# Fitting a minibinder to a Roseovarius 5-formyltetrahydrofolate cyclo-ligase

This site on the Roseovarius 5-formyltetrahydrofolate cyclo-ligase poses a mixed chemical problem. Its loops expose aromatic rings and bare backbone, with arginines close by, so a binder has to cover greasy surface without stranding polar groups. Every structure and outcome here was computed, and none was measured at the bench.

Target sequence: MTEIGSSQWRRDMRADLIARRQEIPVAQRNKADAKLAHMLGEYIGDVAGKVVSIYWPFRGEPDLRTFAKACRQQGAVIALPVVVEKAAPLAFREWADGMSLDRGVWNIPIPPADAPKVMPDIVIAPVVGADADNYRLGYGGGFFDRTLEHLRQSKAAKAIGVGYAEQRMETIYPHKYDIPMDHMILVDT

Starting binder, a 63-residue helical design: MSKKEEAIEILEQMWIEIRGMAAYALEMIDKDPENKEFYESKFKFLDSMLNEIEDALDDLEDQ

Co-folded model of the target and the binder:
């Protein structure tokens, strides 16, 4: 018997929501991702001179790399979160289409170590689940929230959660220290 | 910072790095179909490690 809001409940919910997201057919996903990119553009507006952080998609997450390329063409800097120091907040490094991946031991798709560190104005995060109060269910841990808090000590960073309509939940049963997204876009497939 | 907090942060950093490797393997299944089975196997292994880290993070946060 799984207690609502417990770690087991969250594991079960994540597994179910990820599986449903991964079952979305490619054609529907491509159409939904284009629609999501449009809605992001409408919400964000003028990106010239802004730093926009994205993510590298996996587990059926929306693919925003075409959106990121369009932002760069409009004068934005695109960034990816990276681990720079043990037990420290994530840093963000500039990323560009065609940039070499780190091909060391792990072949990680991250910006090279010499890519400039930047401070995002906008942080776009994928959701496994999202509720009506803009709380995000992620993959676990508080890393995103702590990174956002740290970033906000220097800059008024805006957090945007993105996903598909299937990821909508009545509530994620947020913890006391969870930070809601400033905006949430769950696109219909 | 407590030992629990240190463990959580280390697990989170491992998750970020392993996620990158998994995402790369997943992308290469389509981009390098001649080596599809290699990348599928690599992704499966890495994804299982991510699941274990996620479970551990949930258990630690429930304490």
């Amino acid at each position: 018997m799984t207690e609502i809001g417990s770690s087991q409940w969250r594991r079960d919910m994540r597994a179910d929501l990820i599986a449903r997201r991964q079952e979305i057919p490619v054609a529907q996903r491509n159409k939904a991702d284009a629609k999501l990119a449009h809605m992001l553009g409408e919400y964000i507006g003028d990106v010239a001179g802004k730093v926009v952080s994205i993510y590298w998609p996996f587990r059926g997450e929306p693919d925003l790399r075409t959106f990121a390329k369009a932002c760069r063409q409009q004068g934005a800097v695109i960034a990816l979160p990276v681990v720079v120091e043990k037990a420290a907040p994530l840093a963000f490094r500039e990323w560009a289409d065609g940039m070499s991946l780190d091909r060391g031991v792990w072949n990680i798709p991250i910006p090279p170590a010499d890519a400039p560190k930047v401070m995002p104005d906008i942080v776009i995060a994928p959701v496994v689940g999202a509720d009506a109060d803009n709380y995000r269910l992620g993959y676990g841990g508080g890393f995103f929230d702590r990174t956002l808090e740290h970033l906000r000590q220097s800059k008024a960073a805006k957090a945007i959660g993105v996903g598909y309509a299937e990821q909508r939940m009545e509530t994620i049963y947020p913890h006391k220290y969870d930070i809601p997204m400033d905006h949430m876009i769950l696109v219909d497939t | 910072m407590s030992k629990k907090e240190e463990a959580i942060e280390i697990l989170e950093q491992m998750w970020i790095e392993i996620r990158g490797m998994a995402a790369y393997a997943l992308e290469m299944i389509d981009k390098d179909p001649e080596n599809k089975e290699f990348y599928e196997s690599k992704f499966k292994f890495l994804d299982s490690m991510l699941n274990e880290i996620e479970d551990a993070l949930d258990d630690l946060e429930d304490q």

Each round was compared with the best design up to that point, the working design. All mutations were in the binder.

## Round 1

Predicted binding improved with L26E. Leu26, in the binder's first helix, had rested against the target's Phe58. Glutamate kept that contact and added a hydrogen bond to the target's Arg59 backbone, while binder Ala22 and Ala23 settled onto Phe58. Its methylenes could probably cover the ring while its carboxylate served the backbone. L26E was carried forward.

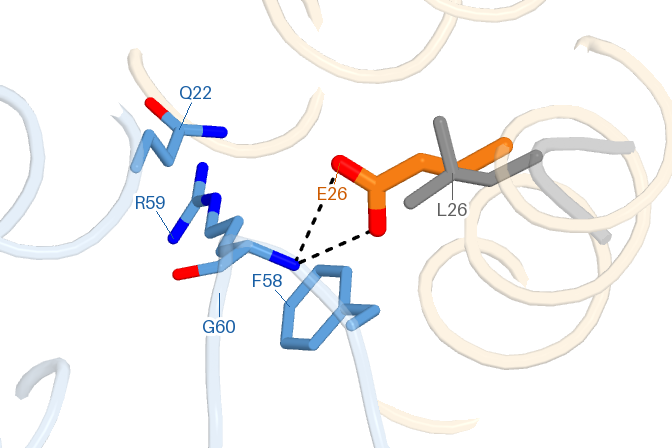
L26E near target Gln22, Phe58, Arg59 and Gly60, with the old side chain gray, the new one orange and target residues blue. Each close-up shows one of several predicted models, with close polar atoms joined by dashes; the discussion ignores those that don't recur across predictions.

## Round 2

E9D left predicted binding flat. Glu9, early in the first helix, had touched target Ala87. Aspartate also met Lys86 and hydrogen-bonded to the Ala87 backbone, but this bought nothing evident, and Glu9 stayed.

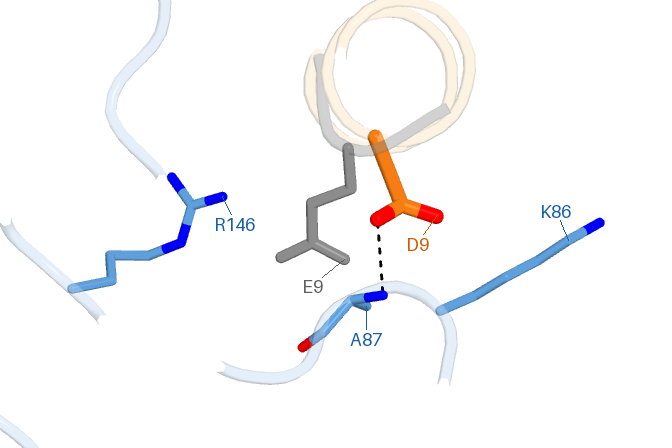
E9D beside target Lys86, Ala87 and Arg146.

## Round 3

According to the prediction, A22V made the binder worse at holding the target, and it was dropped. Both alanine and valine lay against target Phe58, so the contacts did not explain the loss. A β-branched residue may have sat poorly in this stretch of helix.

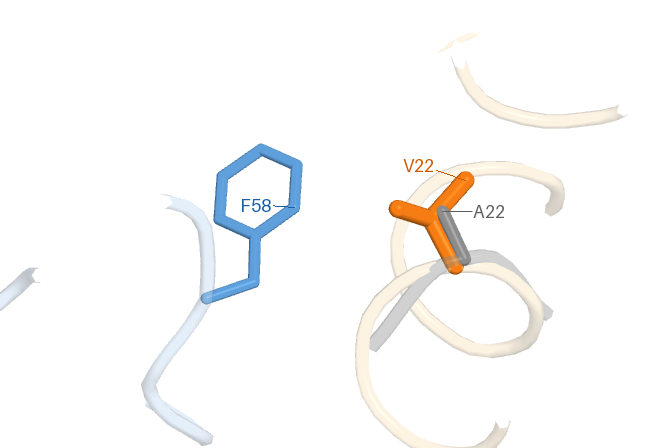
A22V against target Phe58.

## Round 4

For E9P+L50F, modelled binding deteriorated, and neither mutation was kept. Proline preserved the contact with target Ala87, though it tends to strain a helix. In the second helix, Phe50 spread beyond Leu50's partner, target Phe58, to Arg59 and Tyr139. Meanwhile binder Trp15 left Phe58, and Glu12 lost its hydrogen bonds to the target's Gly142 and Phe143 backbone. Either mutation could have been responsible.

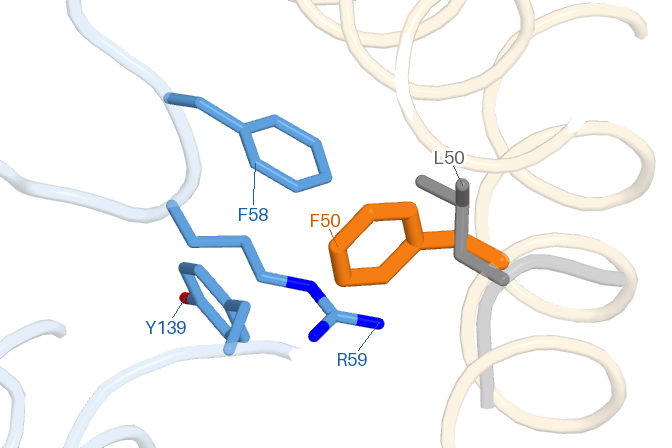
L50F among target Phe58, Arg59 and Tyr139.

## Round 5

By the model's reckoning, I16M+E17I was a stronger binder, and it became the working design. Met16 occupied the same hydrophobic patch as isoleucine, formed by target Val83, Leu90 and Phe143. Its neighbour at 17 traded a salt bridge with target Arg103 for nonpolar contact with Val83, and binder Gln13 gained contact with Phe143 and the Ala88 backbone. The pair plausibly fitted the patch more snugly, though the credit could not be divided.

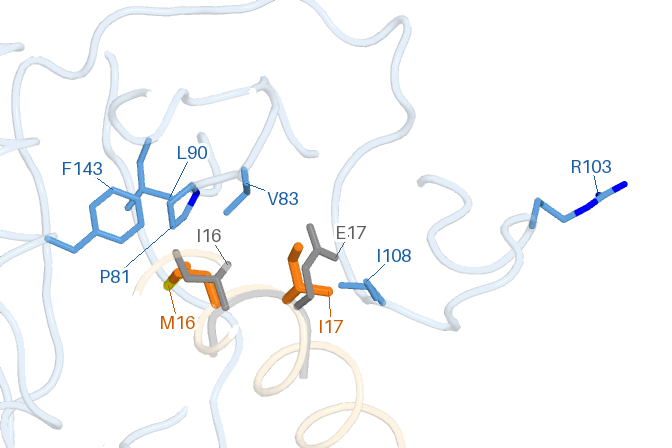
I16M+E17I with target Pro81, Val83, Leu90, Arg103, Ile108 and Phe143.

## Round 6

Predicted binding held with D55Y. Asp55, in the second helix, had made a salt bridge and a backbone hydrogen bond with target Arg11, whereas tyrosine simply lay against it. That charge pair seemed dispensable, but with nothing gained, Asp55 stayed.

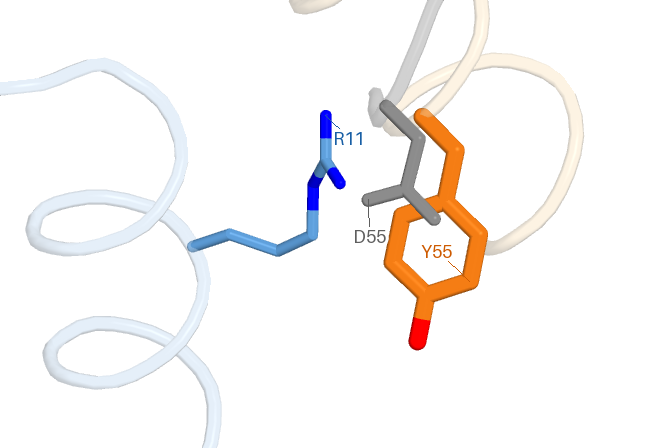
D55Y beside target Arg11.

## Round 7

E26D+L50F sent predicted binding far down and was discarded. Aspartate, a methylene shorter than Glu26, held neither target Phe58 nor the Arg59 backbone. Phe50 again reached target Tyr139, and binder Trp15 again shifted from Phe58 to Gly140. I suspect that lost reach at 26 compounded crowding at 50, although neither mutation was tested alone.

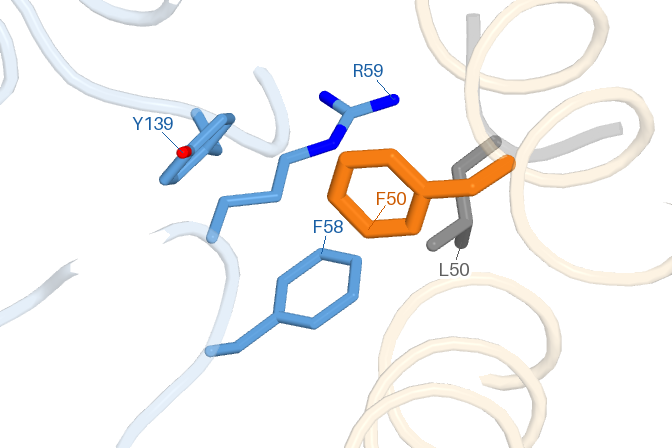
L50F with target Phe58, Arg59 and Tyr139.

## Round 8

According to the prediction, E9L+E12S+K42R made the binder no better or worse, and the trio was set aside. Ser12 still touched target Phe143 but gave up glutamate's backbone hydrogen bonds and its salt bridge to Arg146. Leu9, replacing a loosely engaged glutamate, nestled against target Ala87, Phe143 and Arg146, perhaps compensating. Position 42 stayed peripheral.

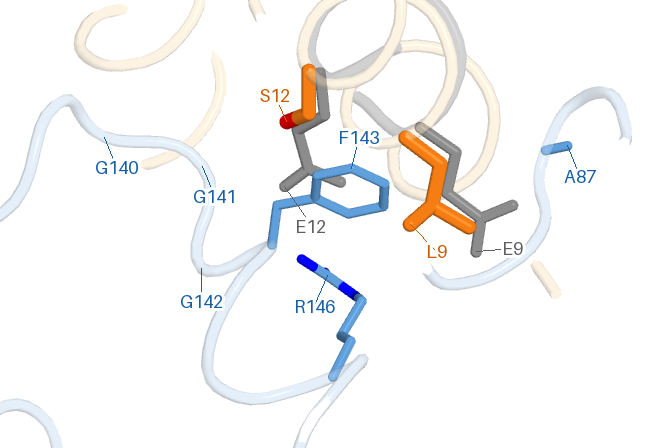
E12S and E9L near target Ala87, Gly140 to Phe143, and Arg146.

## Round 9

With E26W+D55W, modelled binding fell below the working design, which stood. Trp26 covered more of the target, from Gln22 to the loop spanning Phe58 to Gly60, but forfeited the hydrogen bond to the Arg59 backbone. Trp55 remained against target Arg11 without the salt bridge. Since tyrosine had been tolerated at 55, position 26 was the likelier cause.

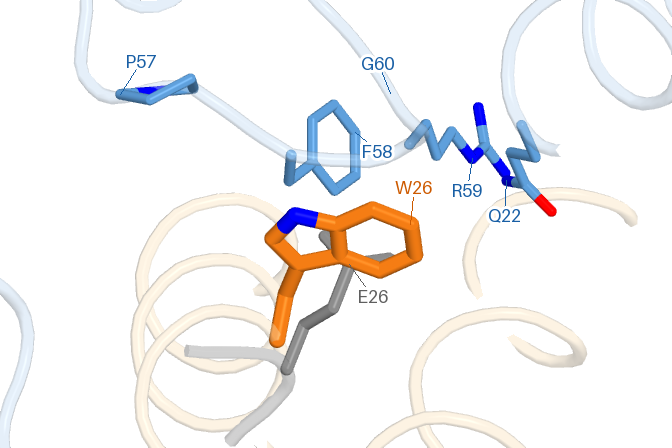
E26W beside target Gln22, Pro57, Phe58, Arg59 and Gly60.

## Round 10

The model judged E12F+G20F a weaker binder, and it was rejected. Phe12 met target Leu90 and Phe143 but lost all of glutamate's polar bonds. Where Gly20 had only grazed the target, Phe20 pressed against Trp56 and Ile108 to Ile110. Binder Gln13 and Met16 both lost target Phe143, suggesting that the added bulk displaced the first helix.

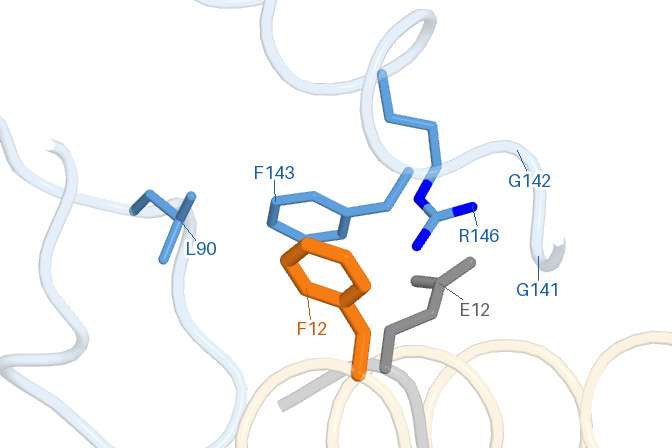
E12F with target Leu90, Gly141, Gly142, Phe143 and Arg146.

## Round 11

Predicted binding was about the same with Q13N+K42R+N51I, so none was adopted. Gln13 had hydrogen-bonded to the target backbone at Glu85, Ala87 and Ala88; the shorter asparagine kept only contact with Val83 and Lys86. Ile51 gave up Asn51's hydrogen bond to target Arg59, and Arg42 remained marginal. The contacts did not explain why these losses cost so little.

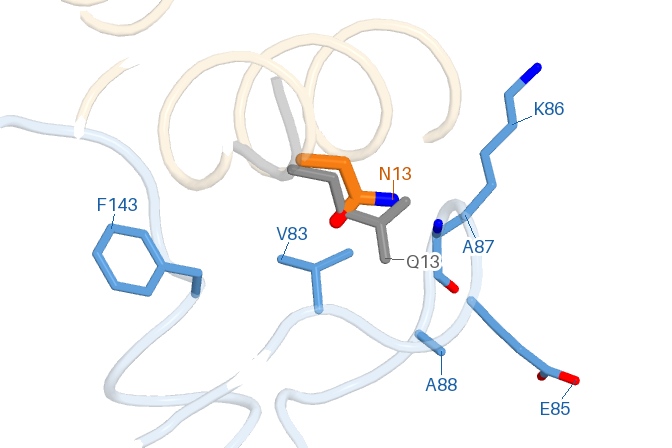
Q13N near target Val83, Glu85 to Ala88, and Phe143.

## Round 12

M16F+E27M+F43M lowered predicted binding and was not kept. Phe16 moved from target Phe143 toward Pro81 and Val82. Met27 touched target Trp56 but could not reproduce glutamate's hydrogen bond to it or the salt bridge to Arg65, a plausible cost. Met43 lost Phe43's faint contact with target Gln22 and Phe58, and binder Ala23 also left Phe58.

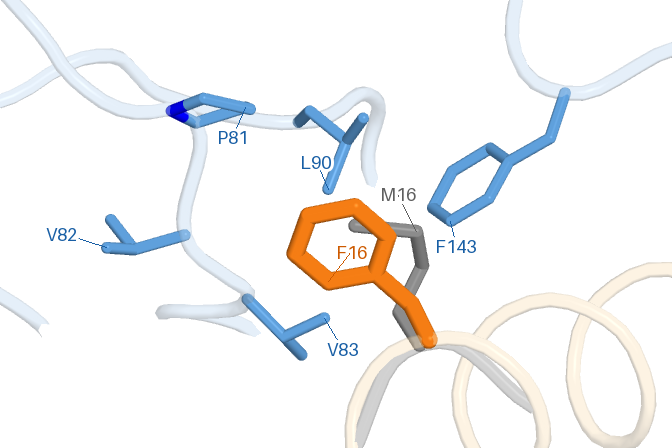
M16F among target Pro81, Val82, Val83, Leu90 and Phe143.

## Round 13

According to the prediction, E12Q+F43A loosened the binder's hold, and it too was dropped. Gln12 exchanged the salt bridge to target Arg146 for a hydrogen bond and bonded to the backbone at Gly141 instead of Gly142 and Phe143. Ala43 made no lasting target contact. Binder Ala23 again lost target Phe58, hinting that Phe43 braced that region, though its effect was never isolated.

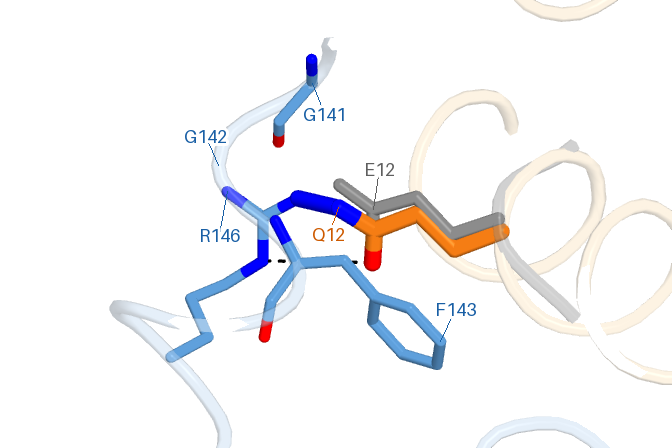
E12Q beside target Gly141, Gly142, Phe143 and Arg146.

## Round 14

For E12S+M14I+R19K, modelled binding improved, and all three were carried forward. Ser12 shed glutamate's backbone bonds and salt bridge but stayed against target Phe143 and hydrogen-bonded to Arg146. Lys19 retained arginine's contact with target Phe58 and its hydrogen bond to the Trp56 backbone, losing the salt bridge to target Glu61. Neither residue at 14 engaged the target steadily. Binder Ile8 and Glu9 gained target Gly141 and Ala87, respectively, so smaller side chains may have let the helix reseat, but the contacts gave no clear cause.

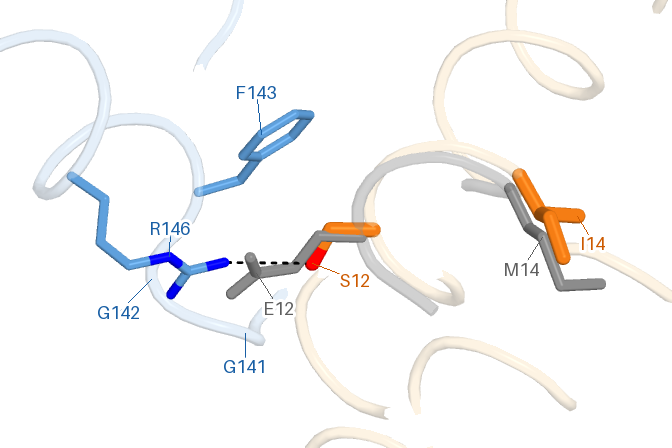
E12S+M14I, with target Gly141, Gly142, Phe143 and Arg146.

## Round 15

By the model's reckoning, E9L+M16F+M21Q only matched the working design and did not replace it. Leu9 traded a salt bridge with target Arg146 for contact with Phe143, while Phe16 again left Phe143 for Pro81. Gln21 kept target Trp106 but lost Ile108. Phe16 was thus tolerable in this company, which pointed suspicion in round 12 toward its companions.

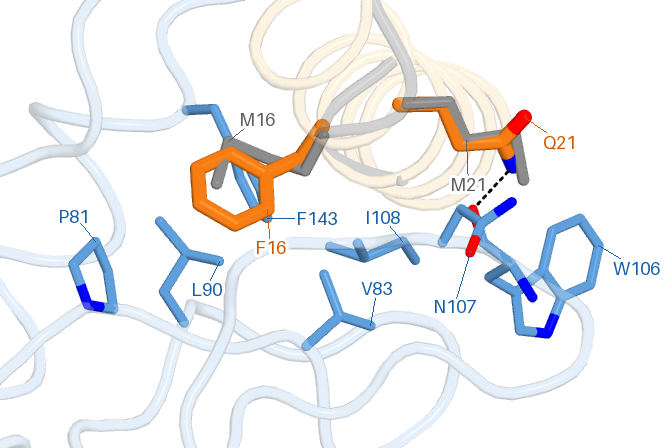
M16F and M21Q with target Pro81, Val83, Leu90, Trp106 to Ile108, and Phe143.

## Round 16

Predicted binding held with Q13N+M21Q, and the working design stood. This time Asn13 hydrogen-bonded to the target's Ala87 and Ala88 backbone, though it lost Glu85 and Phe143. Gln21 lay against target Trp106 and Ile108 as methionine had. Both positions seemed accommodating.

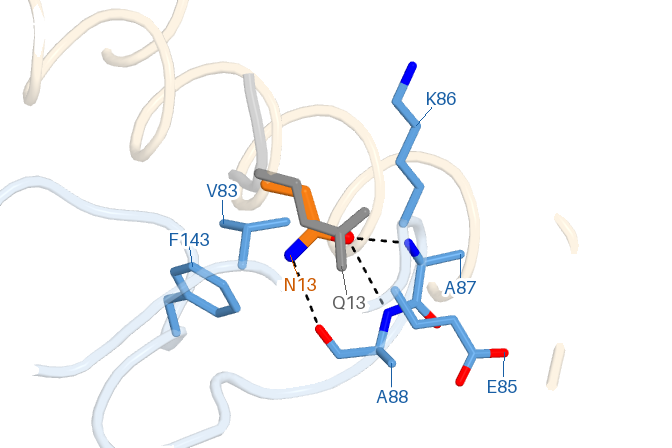
Q13N beside target Val83, Glu85 to Ala88, and Phe143.

## Round 17

G20Q+D55Y+L57K brought predicted binding down and was rejected. Gln20 reached target Pro111, while binder Met21 lost Ile108 and Tyr24 lost Asn107. Tyr55 again sacrificed the salt bridge to target Arg11. Leu57 had covered target Gly140 and Gly141; lysine left Gly141 and hydrogen-bonded to the Tyr139 and Gly140 backbone. Given round 6, bulk at 20 or positive charge at 57 was the likelier liability.

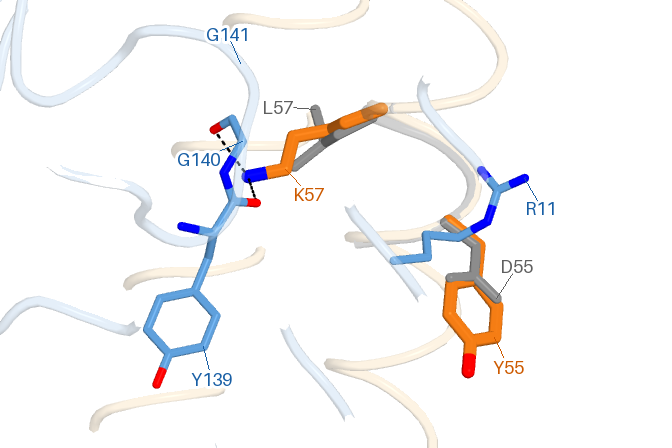
L57K and D55Y with target Arg11, Tyr139, Gly140 and Gly141.

## What the target wants

The best design came from round 14 and carried E12S+M14I+I16M+E17I+R19K+L26E. Its predicted binding was far better than the starting design's, and its interface was modelled with confidence.

Final binder: MSKKEEAIEILSQIWMIIKGMAAYAEEMIDKDPENKEFYESKFKFLDSMLNEIEDALDDLEDQ

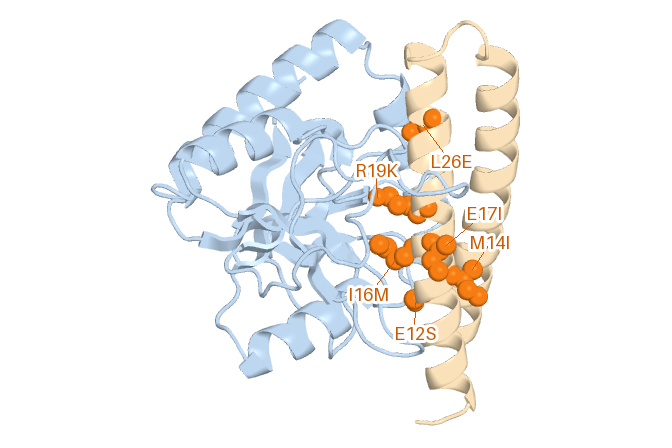
The final complex, with the target pale blue, the binder pale orange and side chains that differ from the start as orange spheres.

The predictions favored surrounding target Phe58 with binder Trp15, Lys19, Ala23 and Leu50, together with a glutamate at 26 long enough to reach the Arg59 backbone. L26E was the only gain traced to a single mutation. They also favored a hydrophobic residue such as Met16 against target Val83, Leu90 and Phe143, with a small polar Ser12 nearby and an amide at 13 facing the loop backbone. Binder positions 9, 21 and 55 tolerated substitution.

Around the edges, the favored design answered the target's arginines with acids: Glu27 for Arg65, Asp47 and Glu54 for Arg59, and Asp55, Asp58 and Asp59 for Arg11 and Arg14, although most of these went untested.

The predictions disfavored valine at binder position 22 and, on evidence from combined mutations, enlarging Gly20, replacing Phe43, shortening Glu26, or placing aromatic rings at 12, 26 or 50. Touching more of the target was not enough, and the model seemed to prefer side chains that left their neighbours' contacts intact.